# Side-chain changes in a minibinder designed against a Burkholderiales DUF3806 protein

Target, a DUF3806 domain-containing protein from Burkholderiales (possibly one domain of it): MKTIADAVLEARALAAQREWQLPTQTTLDEAQRLLDLVSADWPAPDVQAQANGGVALEWEVGAHGWLTLIVLGQATVEHAAVIAGDEYGLTEPFADVLPGWAQELLQRLHQTEANTAPQTSPKTSAKTHKRKPTLQ

Starting binder, 77 residues: DEELLLDLRDLRYELHEDFVSLFLFRRRRKADSGAPPDDDDEEDAREFRRAWEEFMKLKRVLRAEMAAVEERLRRRR

Predicted structure:
């Protein structure tokens, strides 16, 4: 599931028949801002509604790593990550810029790269040489 | 099938939240103690690694089951 709108549809279905809360507009605005910021430079996350009205953006890169970013309309972002055996997690302020720690985690999560190369890569400088990547 | 899909989505959320809560609780406990790592931390790390591997395995199983249910629902249209 890749859009905030799809996550809202899922939350509506669950709120009708389970004990789920719909995301507030503030939460949806936070989730959209976060999604736009991360989508500029990294592969699109999986977008998931949560029973408490939150929205999670999640990345998984095989056995190398996993990252989730969660917003709930509180001007904060909660994160949890396991990347290359290292563990990260905290709740930090979030408003309208991607925090430096999130950029670092996303960069580390994707630095072994090759099997999730984005279709819309950032503008590449002209490179005259490519080293052959080692598959691993 | 529609009700099964809702149950699987509910379960996916519970799995995600249980793991995140364990993870953040574990981190907060270590930060509060201020203690340097020791041999007891090695056992804690092994338990966490096992929990993380199980979390990732269950996530993949749930994703596959949800996709199968979604395909069945789409074919009934």
């Amino acid at each position: 599931m890749k859009t905030i709108a799809d996550a809202v549809l899922e939350a509506r279905a669950l709120a009708a028949q389970r004990e789920w809360q719909l995301p507030t507009q503030t939460t949806l605005d936070e989730a959209q801002r976060l999604l736009d910021l991360v989508s500029a430079d990294w592969p699109a996350p999986d977008v998931q509604a949560q029973a408490n009205g939150g929205v999670a953006l999640e990345w998984e890169v095989g056995a190398h790593g996993w990252l989730t970013l969660i917003v709930l309309g509180q001007a904060t972002v909660e994160h949890a990550a396991v990347i290359a055996g290292d563990e990260y997690g905290l709740t930090e302020p979030f408003a309208d810029v991607l925090p430096g720690w999130a950029q670092e985690l996303l960069q580390r999560l994707h630095q072994t790269e090759a099997n999730t190369a984005p279709q819309t890569s950032p503008k590449t400088s002209a490179k005259t040489h490519k080293r052959k990547p080692t598959l691993q | 099938d529609e009700e099964l899909l809702l149950d699987l989505r509910d379960l996916r959320y519970e799995l995600h939240e249980d793991f995140v809560s364990l993870f953040l609780f574990r981190r907060r406990r270590k930060a509060d103690s201020g203690a340097p790592p020791d041999d007891d931390d090695e056992e804690d790390a092994r338990e966490f690694r096992r929990a993380w591997e199980e979390f990732m395995k269950l996530k993949r199983v749930l994703r596959a089951e949800m996709a199968a249910v979604e395909e069945r629902l789409r074919r009934r249209r």

The binder's first helix ran from a target helix bearing Glu10, Leu14 and Arg18, past target Trp20, and across strands bearing Gln50, Trp66, Thr68, Val82 and Glu87. Its second helix met target Trp66, Val82 and the acidic pair Glu58 and Glu60. All structures, gains, losses and neutral effects described here are computational estimates, not measurements.

## Trial 1: E3N/R26E

E3N/R26E was predicted to bind as tightly as the starting design, which remained the current lead. Binder Asn3 replaced a salt bridge to target Arg18 with a backbone hydrogen bond, and binder Glu26 lost the arginine's bridge to target Glu87. Neither ion pair seemed essential, although a new contact between binder Phe19 and target Val82 may have compensated.

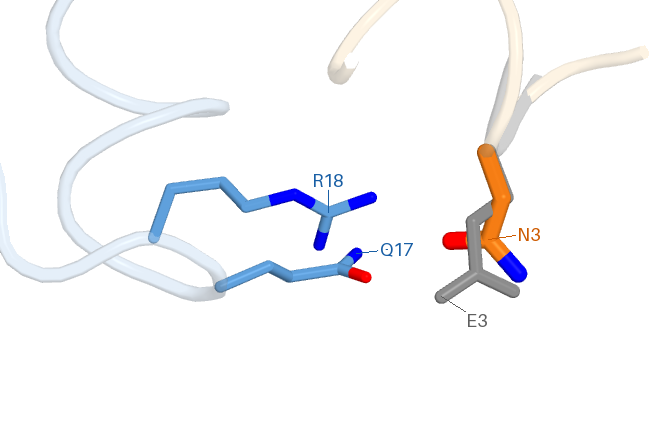
E3N beside target Gln17 and Arg18, with the old side chain gray, the new one orange and target residues blue. Dashes in these pictures mark polar contacts in a single prediction; the description keeps to bonds found in a majority of the models.

## Trial 2: F48V/R60E

F48V/R60E was flagged for a predicted affinity loss and was dropped. On the binder's second helix, the smaller Val48 kept target Glu87 but no longer reached Val82. Binder position 60 made no lasting contact in either form, yet nearby Arg63 lost its salt bridge to target Glu60. Either change could have been responsible.

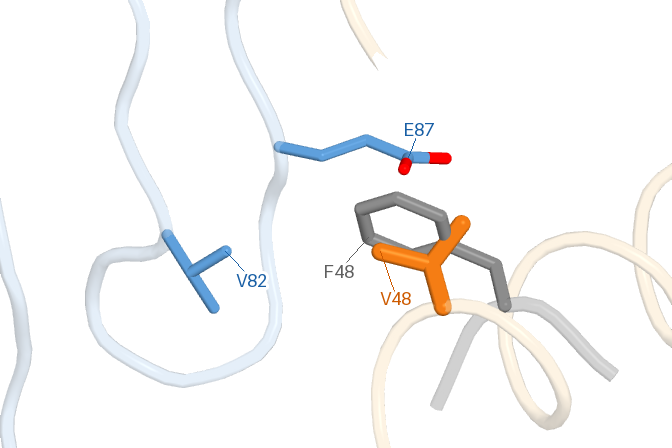
F48V with target Val82 and Glu87.

## Trial 3: L24M/R26Y/W52F

With L24M/R26Y/W52F, binding was expected to increase, and this variant became the current lead. Binder Phe52 contacted target His64, Trp66 and Val82, where tryptophan had reached only Val82, suggesting a better fit for the smaller ring. Binder Tyr26 lay against target Glu87, whose salt bridge passed to binder Lys30. Binder Met24 lost leucine's contacts with target Glu78 and Gly89, although later models showed it there. No single change could be credited.

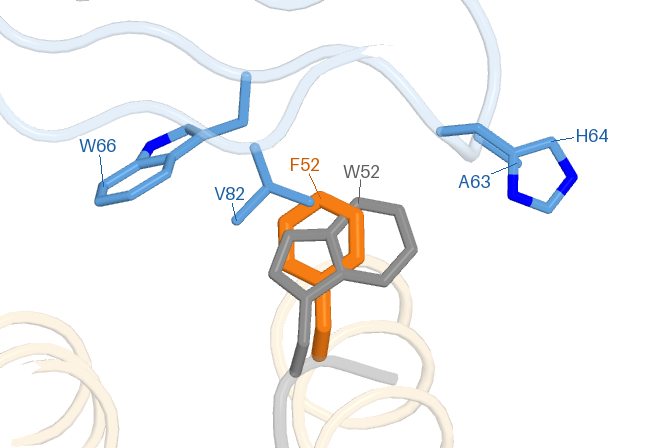
W52F with target His64, Trp66 and Val82.

## Trial 4: Y13N/R27V

In the presence of Y13N/R27V, predicted binding was enhanced, and both changes were carried forward. Binder Asn13 kept tyrosine's contacts with target Trp20, Gln50 and Ala51 and added a hydrogen bond to the Ala51 backbone. One turn along, binder His16 gained hydrogen bonds to target Gln50 and Thr68, perhaps because the compact amide left more room. Binder Val27 kept only its packing against target Gly89.

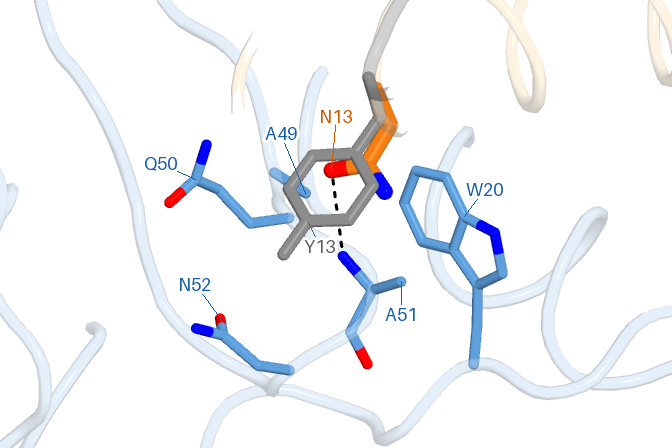
Y13N with target Trp20, Gln50 and Ala51.

## Trial 5: N13D/V27Q/F48L

In the N13D/V27Q/F48L variant, the modelled interaction was weakened, so the current lead stood. Binder Asp13 and Leu48 kept their predecessors' contacts, while Gln27 moved from target Gly89 to Glu87. Hydrogen bonds from binder His16 to target Gln50 and from binder Glu17 to the target Ala51 backbone disappeared. An added charge at position 13 may have disturbed this polar network.

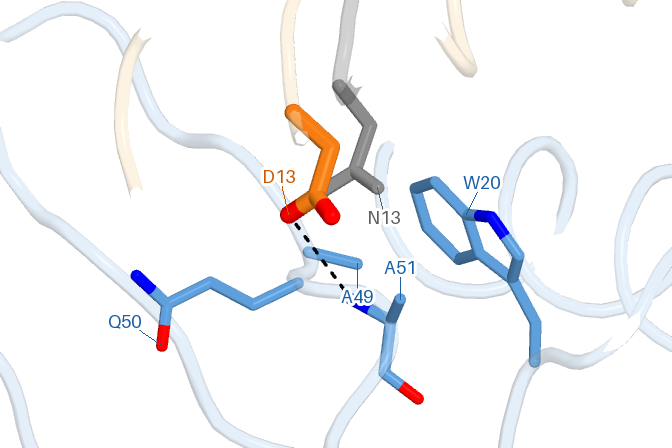
N13D with target Trp20, Gln50 and Ala51.

## Trial 6: M24R/A64I

Versus the current lead, M24R/A64I was predicted to bind about equally well and was not adopted. Binder Arg24 exchanged methionine's packing against target Glu78, Ala80 and Gly89 for a salt bridge to Glu78, apparently an even trade. Binder position 64 stayed clear of the target.

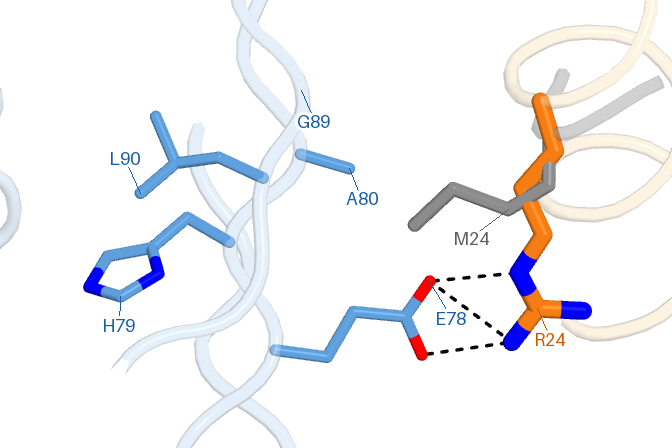
M24R with target Glu78, Ala80 and Gly89.

## Trial 7: L6V/N13W

L6V/N13W gave a looser predicted binder than the current lead and was discarded. Binder Val6 only grazed the target helix, where leucine had rested against Ala13 and Leu14. Binder Trp13 kept asparagine's packing partners but lost the hydrogen bond to target Ala51, and binder His16 lost its bonds to target Gln50 and Thr68. This was consistent with a large ring at position 13 crowding that region.

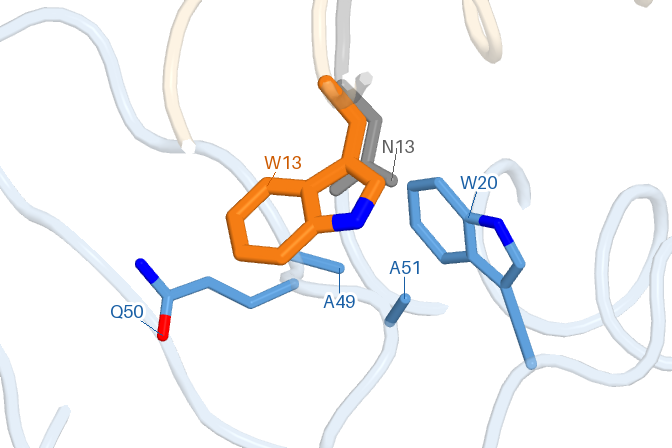
N13W with target Trp20, Gln50 and Ala51.

## Trial 8: Y26K/F52V/M56V

Y26K/F52V/M56V was flagged for a large predicted affinity loss and was set aside. Binder Val52 retained only target Val82, and Val56 scarcely reached target Trp66, which phenylalanine and methionine had both covered. Binder Lys26 left target Glu87, and binder Lys59 lost its bridge to target Glu60. The short valines probably left Trp66 poorly buried.

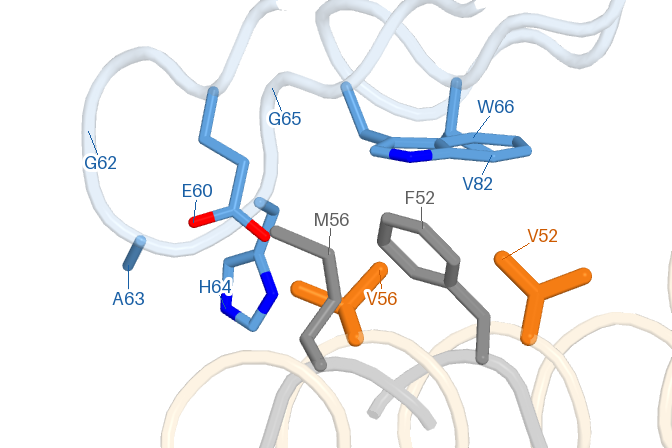
F52V and M56V with target Glu60, His64, Trp66 and Val82.

## Trial 9: E3Y/V20L

With E3Y/V20L, binding was expected to stay level, and the current lead was kept. Binder Tyr3 gave up the salt bridge to target Arg18, again at no evident cost. Binder Leu20 brushed several strand residues, where valine had sat against target Trp66 and Ile70. Binder His16 lost both hydrogen bonds, so these alone could not account for the earlier setbacks.

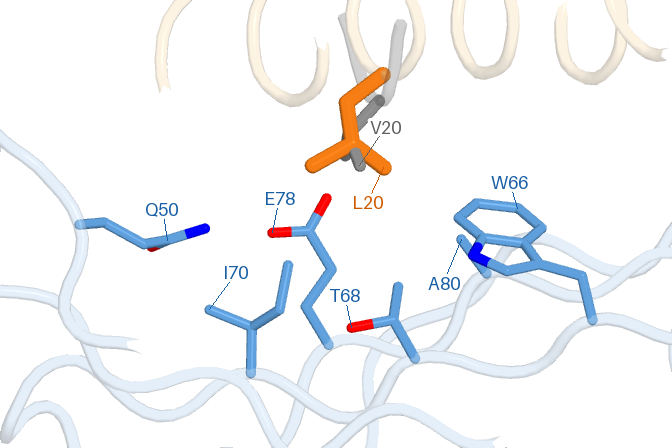
V20L with target Trp66, Thr68, Ile70 and Ala80.

## Trial 10: L6F/D10S

In the presence of L6F/D10S, predicted binding was diminished, and the pair was not retained. Binder Phe6 kept target Ala13 and Leu14 and added Gln17. Binder Ser10, however, made only glancing contact, losing aspartate's salt bridge to target Arg18 and hydrogen bond to Trp20. Binder Arg9 also parted from target Glu10. Serine may have been too small to occupy this spot.

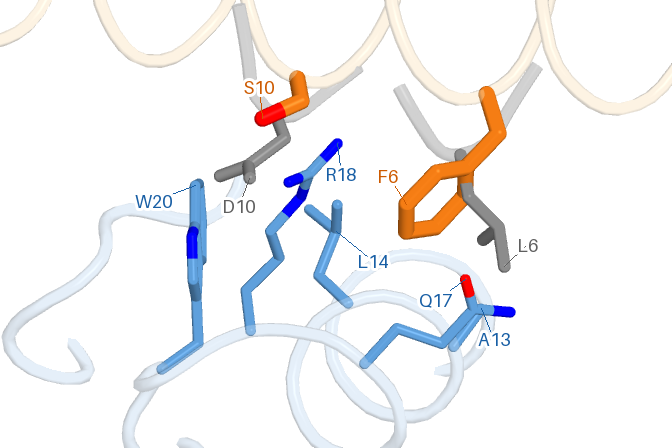
L6F and D10S with target Leu14, Gln17, Arg18 and Trp20.

## Trial 11: L6I/R12K/M24Q

In the L6I/R12K/M24Q variant, the modelled interaction was greatly weakened, and the current lead stood. Binder Lys12 lost arginine's salt bridge to target Glu10 and most of its contact with Gln48. Binder Ile6 moved from target Ala13 toward Gln17 and Arg18, while Gln24 hydrogen-bonded to target Glu78 and the His79 backbone. Losing arginine's longer reach was a plausible cause, but it was not isolated.

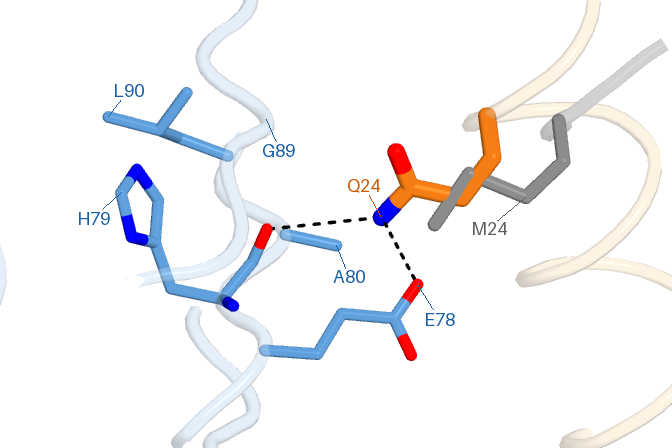
M24Q with target Glu78, His79 and Ala80.

## Trial 12: D10V/F23V

Versus the current lead, D10V/F23V was predicted to bind better, and it took over that role. Binder Val10 replaced aspartate's polar bonds with nonpolar contact against target Arg18 and Trp20. Binder Val23 touched only target Ala80, whereas phenylalanine had spread from Trp66 to Tyr88. The binder settled differently, bringing its Leu6 against target Arg18 and its Phe19 against Val82. Removing the ring may have allowed a better overall fit, which local contacts alone did not explain.

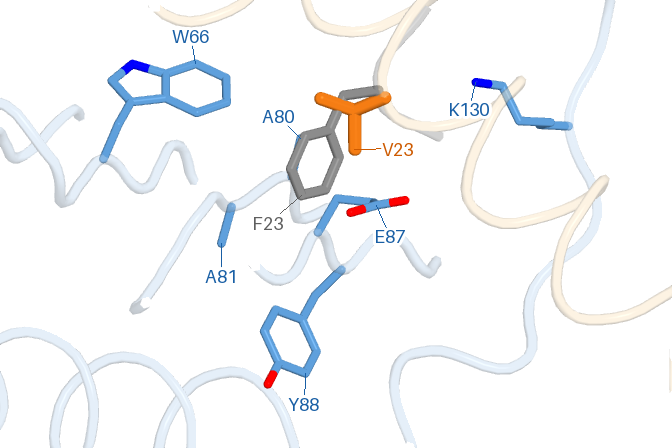
F23V with target Trp66, Ala80, Glu87 and Tyr88, the old binder overlaid on the new pose.

## Trial 13: D7W/L22F/M24R

D7W/L22F/M24R gave a looser predicted binder and was discarded. Binder Trp7 lost the salt bridge to target Arg18, binder Leu6 withdrew from target Gln17 and Arg18, and binder Phe22 lost leucine's contact with target Pro133. Binder Arg24 added a salt bridge to target Glu78 and hydrogen bonds to His79, Leu90 and Thr91, which apparently could not offset those losses.

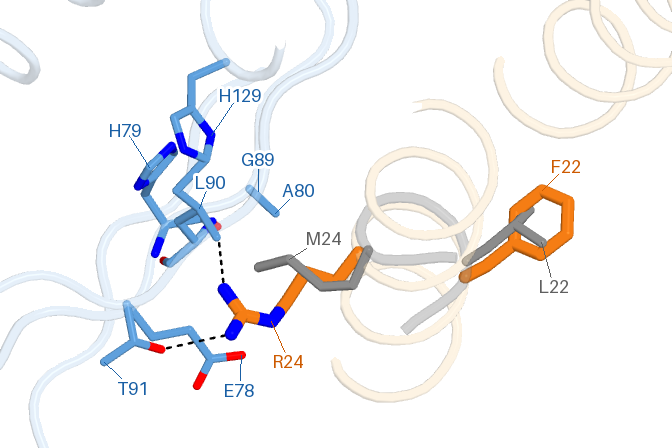
M24R and L22F with target Glu78, His79, Leu90, Thr91 and His129.

## Trial 14: F48L/R49H

F48L/R49H was flagged as probably neutral for predicted affinity and was not adopted. Binder Leu48 kept target Glu87 but lost Val82, and position 49 had no persistent partner before or after. Valine had lost the same contact in trial 2, so that loss alone seemed an unlikely explanation for the earlier decline.

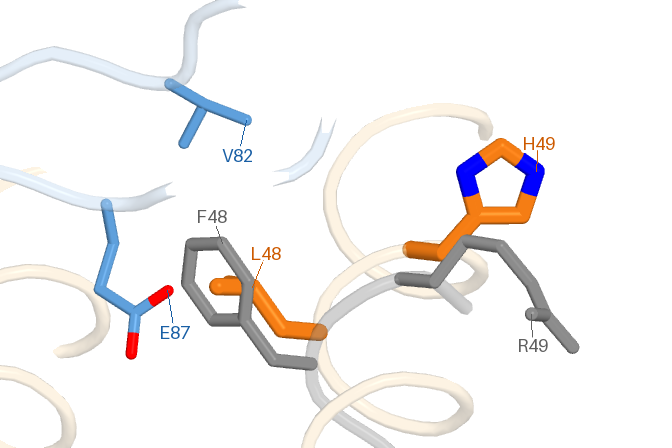
F48L and R49H with target Val82 and Glu87.

## Trial 15: A45K/R49H

With A45K/R49H, binding was expected to stay level, leaving the current lead in place. Neither position on the binder's second helix engaged the target consistently in either form. The binder moved, and its Arg12 lost a hydrogen bond to target Gln48, without evident penalty.

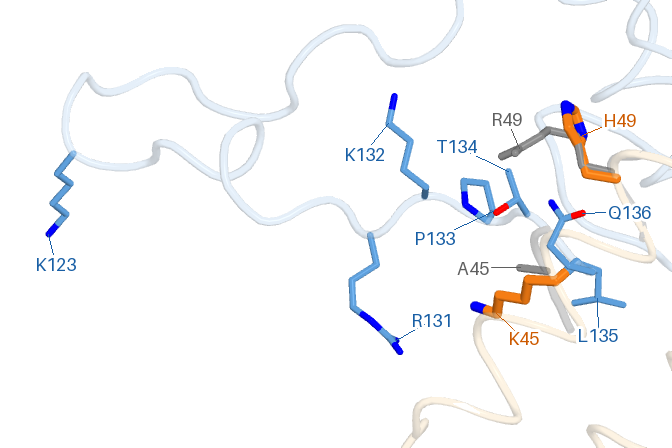
A45K and R49H with target Lys123 and Arg131 through Gln136.

## Trial 16: R49H/E70K

In the presence of R49H/E70K, predicted binding appeared unaffected, and neither change was kept. Binder His49 now touched target Gly85, while position 70 remained away from the interface. Its charge reversal was presumably too remote to matter.

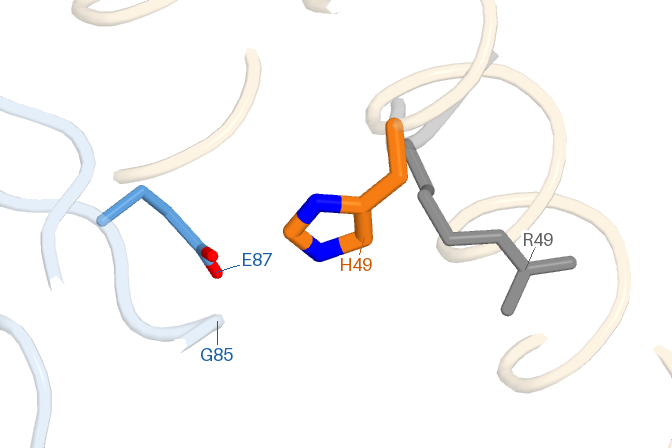
R49H with target Gly85 and Glu87.

## Trial 17: R12P/R63E

In the R12P/R63E variant, the modelled interaction was weakened, so the current lead stood. Binder Pro12 lost all of arginine's contacts with target Glu10 and Gln48, binder Glu63 lost the bridge to target Glu60, and the binder shifted. Proline can also distort a helix, and glutamate could repel the target's acidic pair, so both changes were plausible causes.

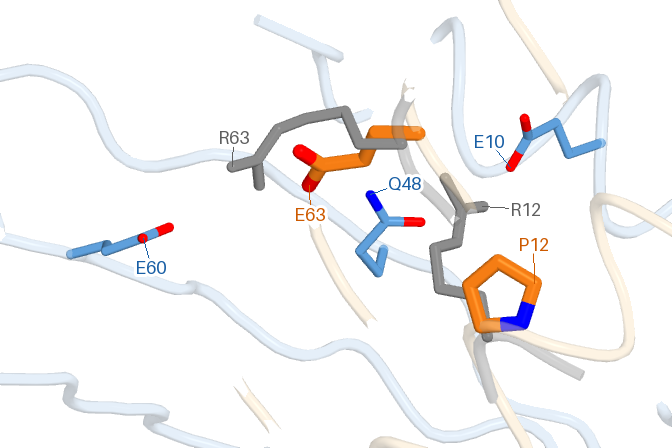
R12P and R63E with target Glu10, Gln48 and Glu60.

## Trial 18: S21N/L22A/F52M

Versus the current lead, S21N/L22A/F52M was predicted to bind worse and was dropped. Binder Asn21 and Ala22 both lost touch with target Pro133. Binder Met52 kept target Val82 but lost His64 and Trp66, and binder Phe55 also left Trp66 as the binder repositioned. As with valine, methionine seemed unable to replace the phenyl ring.

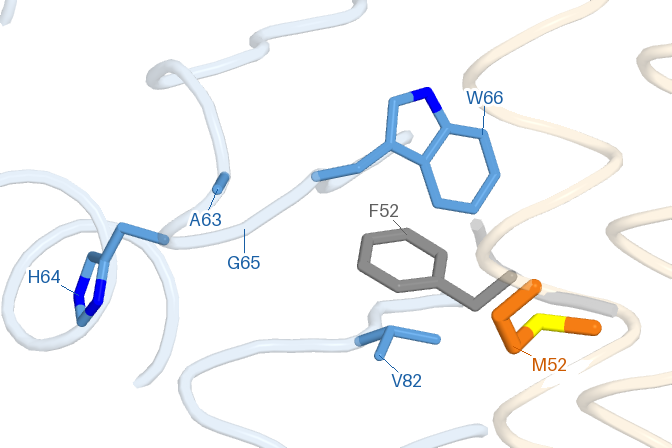
F52M with target His64, Trp66 and Val82.

## The resulting design

The best design came from trial 12 and carried D10V/Y13N/F23V/L24M/R26Y/R27V/W52F. It was predicted to bind far better than the starting design, with a confidently modelled interface.

Final sequence: DEELLLDLRVLRNELHEDFVSLVMFYVRRKADSGAPPDDDDEEDAREFRRAFEEFMKLKRVLRAEMAAVEERLRRRR

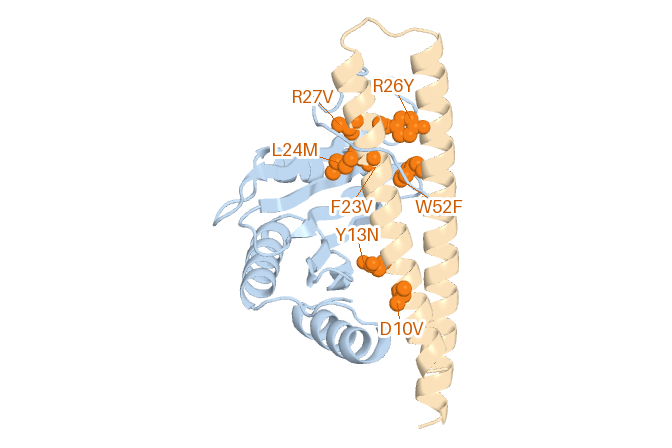
The final complex, with the target pale blue, the binder pale orange and side chains that differ from the start as orange spheres.

## What the target wants from a binder

Because changes were made in groups, the preferences of individual positions remain inferences. The predictions favored hydrophobic cover over target Trp66 and Val82, supplied by binder Phe19, Phe52, Phe55 and Met56. Phenylalanine suited position 52 better than the tryptophan, valine or methionine found in other variants.

At the target helix, they favored binder Leu6 and Val10 against the patch around Leu14, Arg18 and Trp20, with binder Asp7 pairing with Arg18. On the strands, they favored a small, neutral hydrogen-bonding residue at binder position 13, next to His16. They also favored compact valines at 23 and 27, Tyr26 against target Glu87, and Leu22 against target Pro133.

Positive charges were favored opposite the target's acids: binder Arg9 and Arg12 at Glu10, Lys30 at Glu87, and Lys59 and Arg63 around Glu58 and Glu60. Binder positions 3, 45, 49, 64 and 70 appeared tolerant, and extra polar bonds at 24 brought no predicted gain.

The predictions argued against replacing binder Arg12, shrinking the side chains around target Trp66, and placing a large ring or a negative charge at binder position 13. They also disfavored adding acidic residues near target Glu60.